# Reading an interface through its variants: a two-helix face on an AMP-binding enzyme domain

The target is the AMP-binding enzyme C-terminal domain-containing protein.

Target sequence: MDEDGYVYIMDRKKDMIKSGGVAMWPREIEEVILRHPAVKEAAVIGIPDSEWGEGVHAIIVLKDGEMATEQEIINFCKKHMASYKKPKSIEFLKSLPVSAYGKILKRELRERYWLGRERKV

Starting binder, the first parent sequence: DEDEYDEVEDRAYEIYKEIIRKYNAGKISEEEMEELFNEIERMEKEFREGEVDVEIFEEFLRIIKER

In silico complex, binder last:
Amino acid sequence: MDEDGYVYIMDRKKDMIKSGGVAMWPREIEEVILRHPAVKEAAVIGIPDSEWGEGVHAIIVLKDGEMATEQEIINFCKKHMASYKKPKSIEFLKSLPVSAYGKILKRELRERYWLGRERKV
Amino acid sequence: DEDEYDEVEDRAYEIYKEIIRKYNAGKISEEEMEELFNEIERMEKEFREGEVDVEIFEEFLRIIKER
Repeated sequence: MDEDGYVYIMDRKKDMIKSGGVAMWPREIEEVILRHPAVKEAAVIGIPDSEWGEGVHAIIVLKDGEMATEQEIINFCKKHMASYKKPKSIEFLKSLPVSAYGKILKRELRERYWLGRERKV
Repeated sequence: DEDEYDEVEDRAYEIYKEIIRKYNAGKISEEEMEELFNEIERMEKEFREGEVDVEIFEEFLRIIKER
């Protein structure tokens, strides 16, 4: 299975990152980020961006004892995806918010970036 | 070799941004933006996979930019 479109169909529509006529799918970007040896967990969300409408923002949990900078992760992504899909910004957290069923709660990650704004999906 | 890859990737990124600017200015439609992004993305993938060399990719980007 080597079509990029097939991979990101597994995302929910509400998590899609849209810029004009172009959809970016978090799962595709997350899978690339997770290939980085220092990364334990990754969640990709859309946040407001003056140029893109929605910009790709990655929230990353590093493996215990590992270190990586924002630029190192962005540079890694540049080598593994179309350049427009690379994260515009990165946030490092100690853990991701999860539901009782183990699902990452992207709404909580998004919340502070969309205060007083309406996200188009 | 790595510097060359980064340089071409940076040029592709800037062209995506120019396309978004055209879309935001009403100069191209959503469908036209999507088509251009798909064309560039395909060429970027072929470049990453070694199917297309730097010279061919740069000429492609030049043609897209002039469209």

Every structure and every effect here is computed, not measured: each effect comes from comparing how a structure prediction model rates one interface against another.

## Around W52 and Y84

We begin with three replacements made together in the binder: E2→R and F37→L, on helices 1 and 2, and E30→M, also on helix 2. Binding-wise, the E2→R, E30→M, F37→L variant is predicted to be badly impaired, so the parent sequence stays. In the parent, E2 forms a salt bridge with the target's K79, E30 rests against its G20 and G21, and F37 packs against its V22, W52 and Y84. The model no longer settles on a bound arrangement. Arginine would bring like charge towards K79, which may contribute, but the three effects can't be separated.

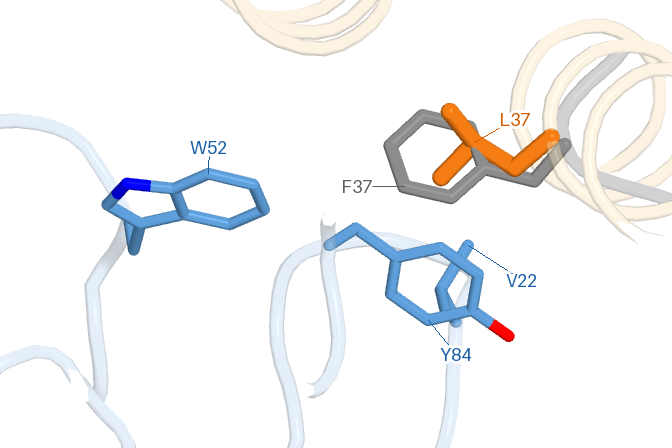
Close-up of F37→L, laid onto the earlier design's pose, with the old side chain in gray, the new one in orange and the target's V22, W52 and Y84 in blue. Here and below, any dashes link polar atoms that lie close in one sampled model; only those that persist from model to model count as bonds in the text.

Next, a single replacement on helix 1. Y16→F in the binder: predicted to weaken binding to the target severely. The parent sequence is kept. Y16 packs against the target's Y84, and phenylalanine differs only by lacking the hydroxyl. With no reliable docked structure for the variant, the contacts don't explain so large an effect from so small a change.

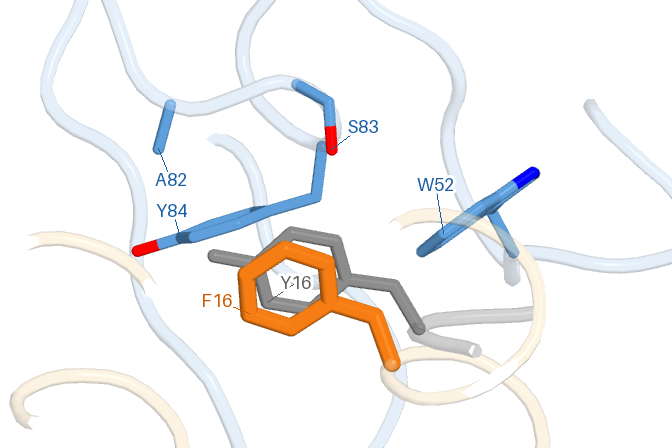
Close-up of Y16→F with the target's W52, A82, S83 and Y84.

Now a triple mutant: E9→K, E30→D, F37→I; predicted classification: strongly affinity-reducing. Nothing is carried forward. In the parent, E9 on helix 1 only grazes the target's K78 and S83, while E30 and F37 hold the glycine and aromatic contacts we have just met. The variant's pose is uncertain. Isoleucine is greasy but not aromatic, so it may be a poorer partner for W52 and Y84; the other two replacements could matter as much.

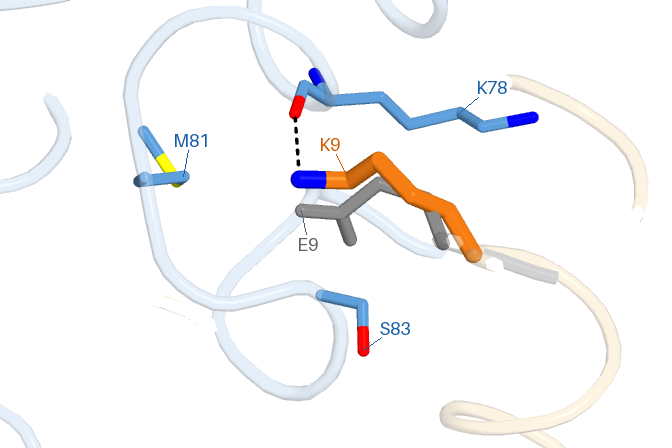
Close-up of E9→K with the target's K78, M81 and S83.

Another triple takes in E9→D, E41→H and R48→L, the latter two on helix 2. Binding-wise, this variant is predicted to be greatly impaired, and the parent sequence stands. E41 has a salt bridge with the target's K85, a hydrogen bond to its Y84 and packing on A82 and Y84, despite lying close to the like-charged E28. R48 packs on the target's H80 and M81, and its side chain hydrogen-bonds to the backbone of M81. No dependable pose emerges. Histidine lacks glutamate's negative charge, so a lost pairing with K85 is one possible reason, though not an isolated one.

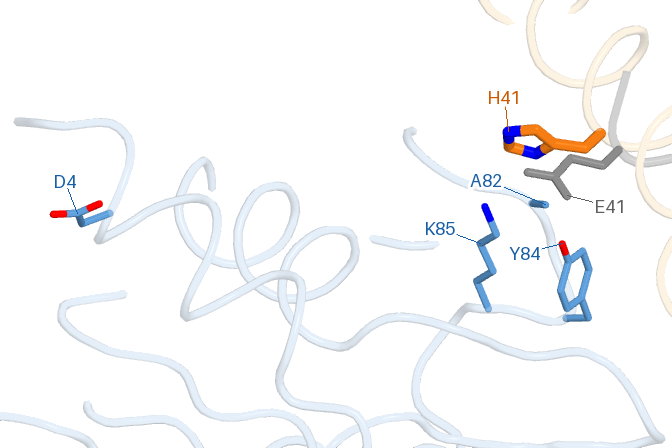
Close-up of E41→H with the target's D4, A82, Y84 and K85.

## E51 and the neighboring loop

Here a single replacement on helix 1 gives a cleaner test. R21→T in the binder: predicted to weaken binding to the target by a wide margin. The parent sequence remains. R21 makes a salt bridge with the target's E51. Threonine is short and uncharged, so it can't replace that bridge, and the model finds no convincing placement for the variant. Losing the charge pair is a reasonable inference for the drop.

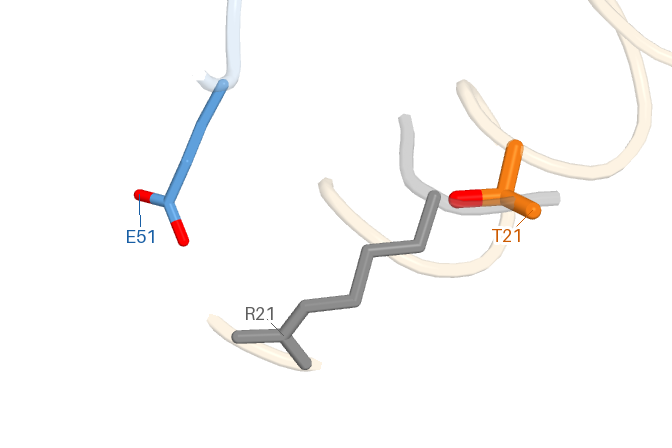
Close-up of R21→T with the target's E51.

Two replacements on helix 1 come next. Mutant: Y5→E, I20→E; predicted classification: strongly affinity-reducing. Neither is kept. The side chain of Y5 hydrogen-bonds to the backbone of the target's K78, and I20 packs on its W52. The bound arrangement becomes unreliable. At position 20, a charged side chain takes the place of a greasy one against an aromatic ring, which probably hurts, but Y5→E is not tested separately.

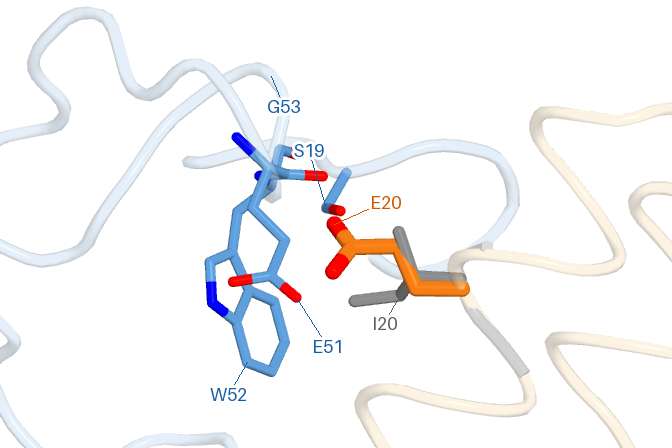
Close-up of I20→E, laid onto the earlier design's pose, with the target's S19, E51, W52 and G53.

On helix 2, E30→K is paired with K45→R. Binding-wise, the variant is predicted to be severely impaired; the parent sequence holds. E30 sits against the target's G20 and G21, while K45 has no steady contact with the target. Again the model can't place the binder with confidence. The target's K18 lies just before those glycines in sequence, so a new positive charge at position 30 may be unwelcome. That remains a guess while the two replacements travel together.

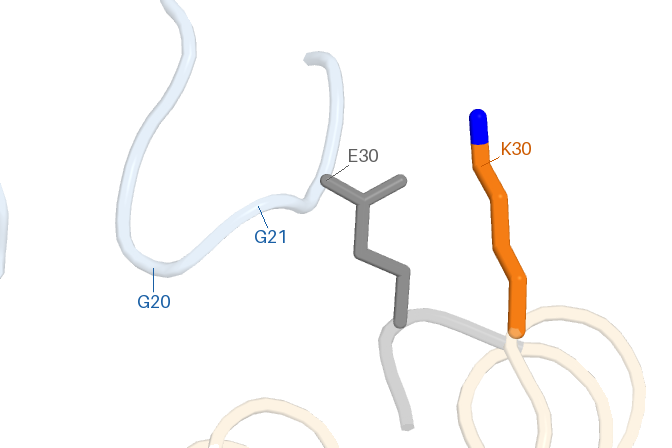
Close-up of E30→K with the target's G20 and G21.

## The K79 to M81 edge

We return to position 48, near the end of helix 2, now alone. R48→L in the binder: predicted to strengthen binding to the target. This replacement joins the parent sequence. Arginine packed on the target's H80 and M81 and hydrogen-bonded to the backbone of M81; leucine gives up that hydrogen bond and packs on K79 and M81. A greasy side chain plausibly suits methionine, and it adds no positive charge beside a lysine.

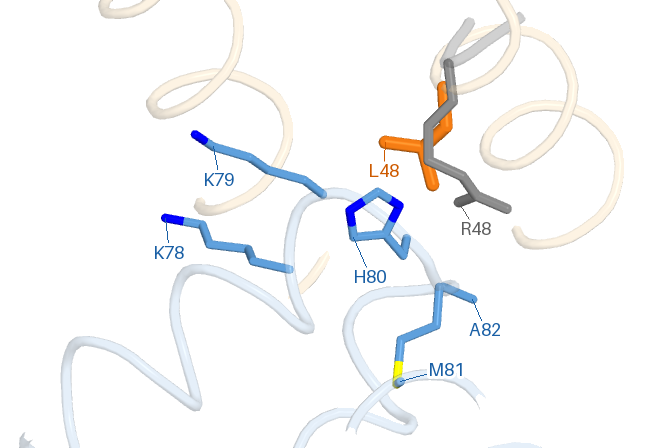
Close-up of R48→L with the target's K78, K79, H80, M81 and A82.

One turn earlier on the same helix, we have this mutant: K45→M; predicted classification: affinity-enhancing. It too is carried forward. K45 sat close to the target's K85, like charge near like charge. Methionine removes that positive charge and packs on the target's M81. Less repulsion and more greasy contact would both fit the predicted gain.

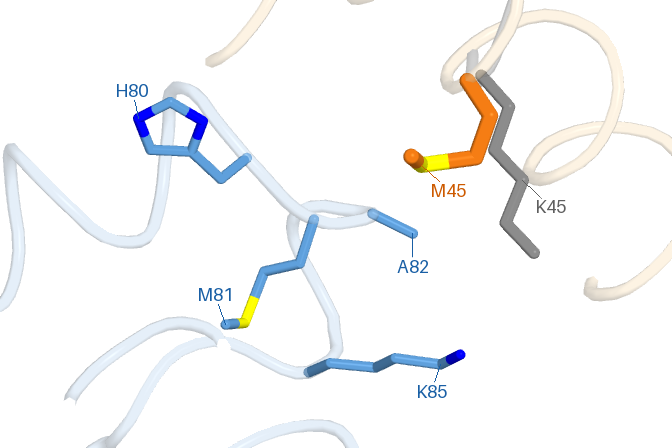
Close-up of K45→M with the target's H80, M81, A82 and K85.

## Back to the aromatic center

Three replacements now land together: E9→S and I20→T on helix 1, F37→W on helix 2. Binding-wise, the variant is predicted to be heavily impaired, and the parent sequence is retained. In that parent, E9 grazes the target's K78 and S83, I20 packs on E51 and W52, and F37 packs on V22, W52 and Y84. No trustworthy pose is found. Threonine is smaller and more polar than isoleucine, which may cost packing at W52; the larger tryptophan could equally be at fault.

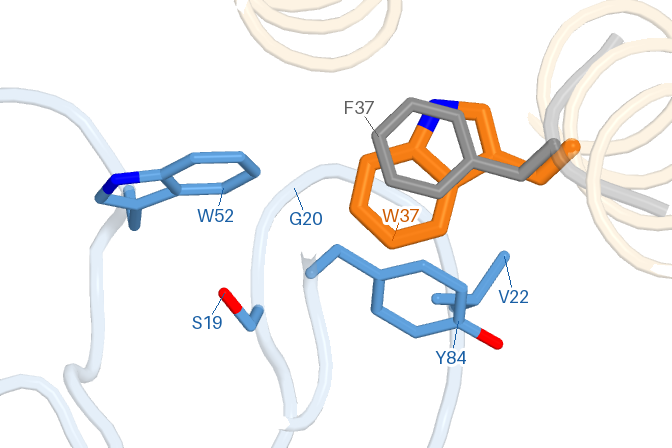
Close-up of F37→W with the target's S19, G20, V22, W52 and Y84.

Position 16 comes round again, with company on helix 1. E9→T with Y16→F in the binder: predicted to strengthen binding to the target. Both enter the parent sequence. The listed contacts hardly move: T9 still grazes the target's K78 and S83, and F16 still packs on Y84. They don't explain the gain. Y16→F was predicted to be harmful alone in the starting binder, so its effect seems to depend on its surroundings, whether E9→T or the earlier changes on helix 2.

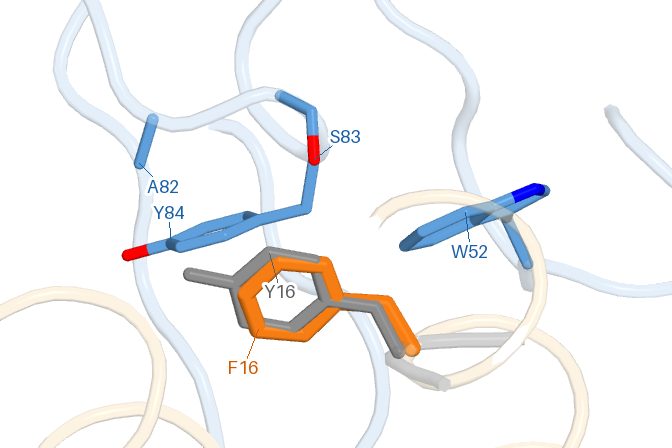
Close-up of Y16→F with the target's W52, A82, S83 and Y84.

Far along the chain, on helix 3, is a different sort of test. Mutant: E66→G; predicted classification: affinity-neutral. The parent sequence is left as it was. Neither glutamate nor glycine has a steady contact with the target here, so little change is what we might expect.

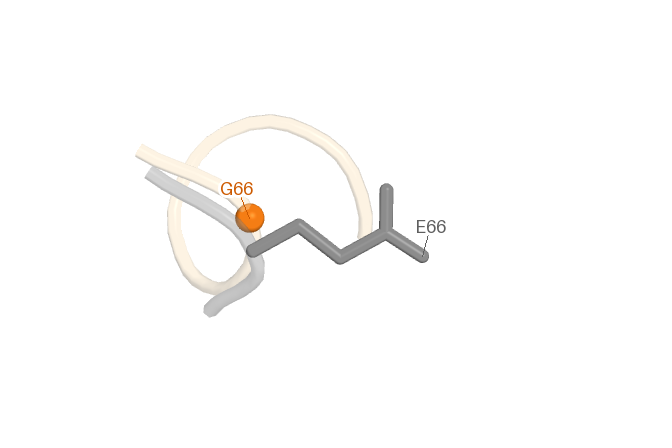
Close-up of E66→G, where no target residue is near enough to be drawn.

## The glycine turn, G20 and G21

Position 20 is now tried alone, with I20→F. Binding-wise, the variant is predicted to be badly impaired, and isoleucine stays. F20 packs on the target's G20 and W52, where I20 packed on E51 and W52. The binder's M33 gains G21, but its Y23 and E30 lose their packing on G20, and N24 loses a hydrogen bond to the backbone of E51. The larger ring may simply fit poorly among its present neighbors.

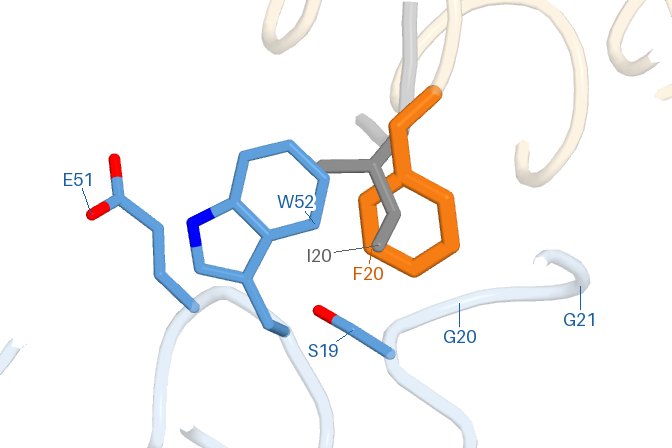
Close-up of I20→F with the target's S19, G20, G21, E51 and W52.

The same replacement returns with N38→Y on helix 2. I20→F with N38→Y in the binder: predicted to weaken binding to the target greatly. The parent sequence persists. Y38, like N38, has no steady target contact. F20 now reaches the target's G20, G21, E51 and W52, and F16 gains W52, yet the losses at Y23, N24 and E30 recur. More contacts around one ring evidently don't guarantee a better predicted interface.

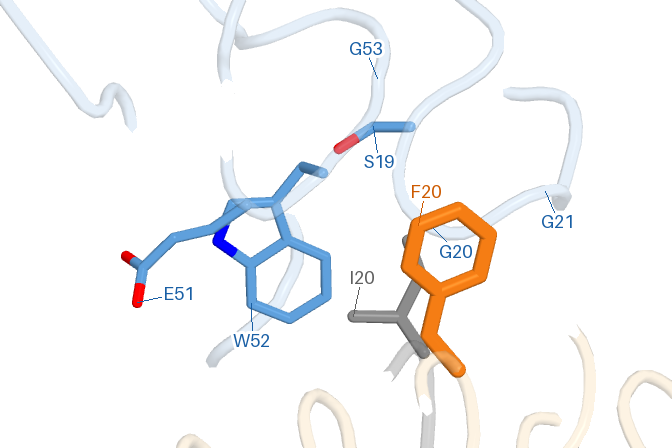
Close-up of I20→F with the target's S19, G20, G21, E51, W52 and G53.

A third setting for F20 adds changes on both helices. Mutant: Y5→F, I20→F, M33→N; predicted classification: affinity-enhancing. All three are carried forward. F5 packs on the target's K78 and K79, F20 covers G20, G21, E51 and W52, and the N33 side chain hydrogen-bonds to the backbone of G20. Elsewhere in the binder, E30 gains a salt bridge with K18, F16 reaches W52 and F37 reaches G20. The losses at Y23, N24 and E30's glycine packing occur here too, so they can't alone account for the two previous declines. Smaller, polar N33 may accommodate F20 better than M33 did, but Y5→F could also contribute.

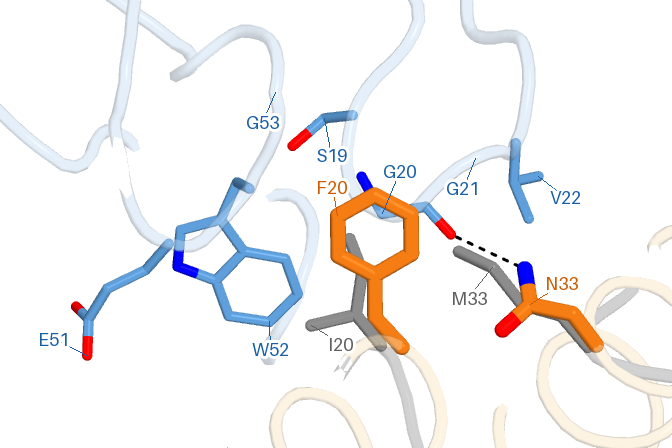
Close-up of I20→F and M33→N with the target's S19, G20, G21, V22, E51, W52 and G53.

## Across both helices

Next come K17→V on helix 1 with N33→V and F37→W on helix 2. Binding-wise, the variant is predicted to be profoundly impaired, and the parent sequence is untouched. K17 has a salt bridge with the target's E51 and packs on W52; N33 bonds to the backbone of G20; F37 packs on G20, V22, W52 and Y84. The model loses its confident pose. Valine can't form either the charge pair or the side-chain hydrogen bond, a likely but unseparated cost.

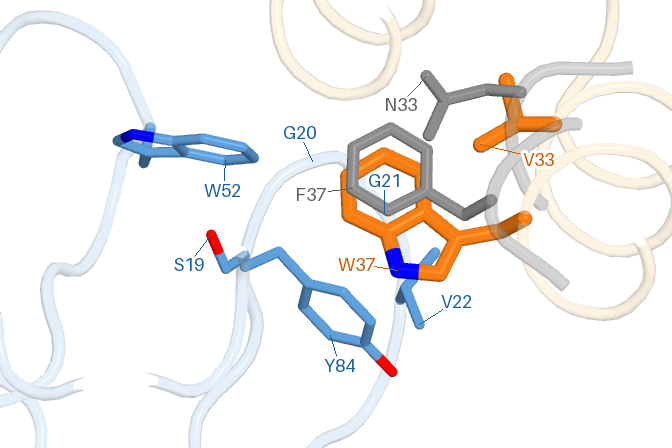
Close-up of F37→W and N33→V with the target's S19, G20, G21, V22, W52 and Y84.

Then D10→R and F16→V on helix 1 join E41→P on helix 2. D10→R, F16→V, E41→P in the binder: predicted to weaken binding to the target drastically. None is adopted. D10 pairs with the target's K78, F16 packs on W52 and Y84, and E41 pairs with K85 while also contacting A82 and Y84. No firm pose survives. Proline tends to disrupt helices, and arginine would set like charge against K78; either could matter.

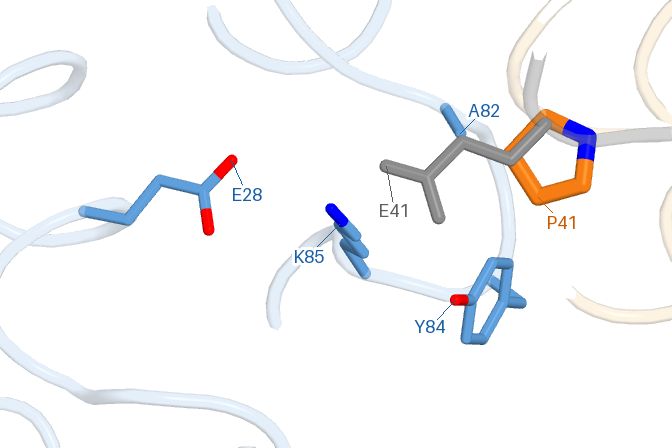
Close-up of E41→P with the target's E28, A82, Y84 and K85.

## The assembled interface

The overall best is therefore the parent sequence that took in Y5→F, I20→F and M33→N, on top of E9→T, Y16→F, K45→M and R48→L. Its predicted binding is far better than the starting binder's.

Final binder: DEDEFDEVTDRAYEIFKEIFRKYNAGKISEEENEELFNEIERMEMEFLEGEVDVEIFEEFLRIIKER

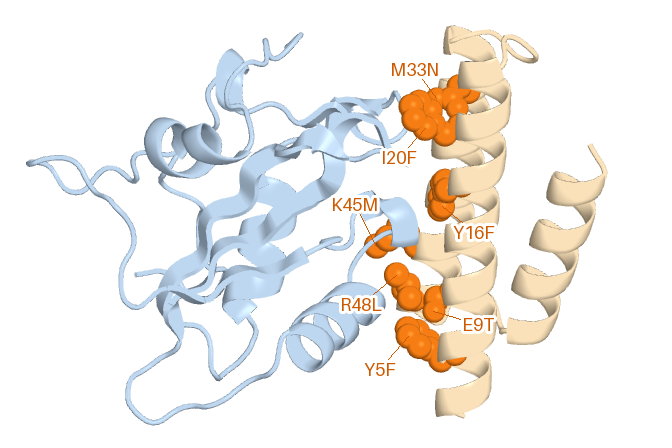
The whole final complex, target in pale blue and binder in pale orange, with side chains that differ from the start as orange spheres.

## What this target wants from a binder

The predictions favor an aromatic center flanked by well-matched charges. Binder positions 13, 16, 20 and 37 surround the target's W52 and Y84. Keep F37: leucine, isoleucine and tryptophan all appeared only in declining variants, though never alone. Position 20 favors a greasy side chain, with phenylalanine doing well only alongside F5 and N33. Position 16 accepts phenylalanine in the later background, but not in the starting one.

Towards the target's E51, keep positive charge. R21 has the clearest support, from a single replacement; K17 has weaker support, from a combined one. Towards the lysines K78 and K85, acidic D10 and E41 make sense, and E30 can pair with K18, but their replacements were always tested in company.

Near M81, methionine at 45 and leucine at 48 are each favored by a single replacement. By the glycine turn, N33 offers a useful hydrogen bond, though its benefit was never isolated.

Avoid placing positive charge beside the target's lysines, or polar groups against W52. Above all, retest a replacement when its neighbors change: positions 16 and 20 both show a predicted effect reversing with context.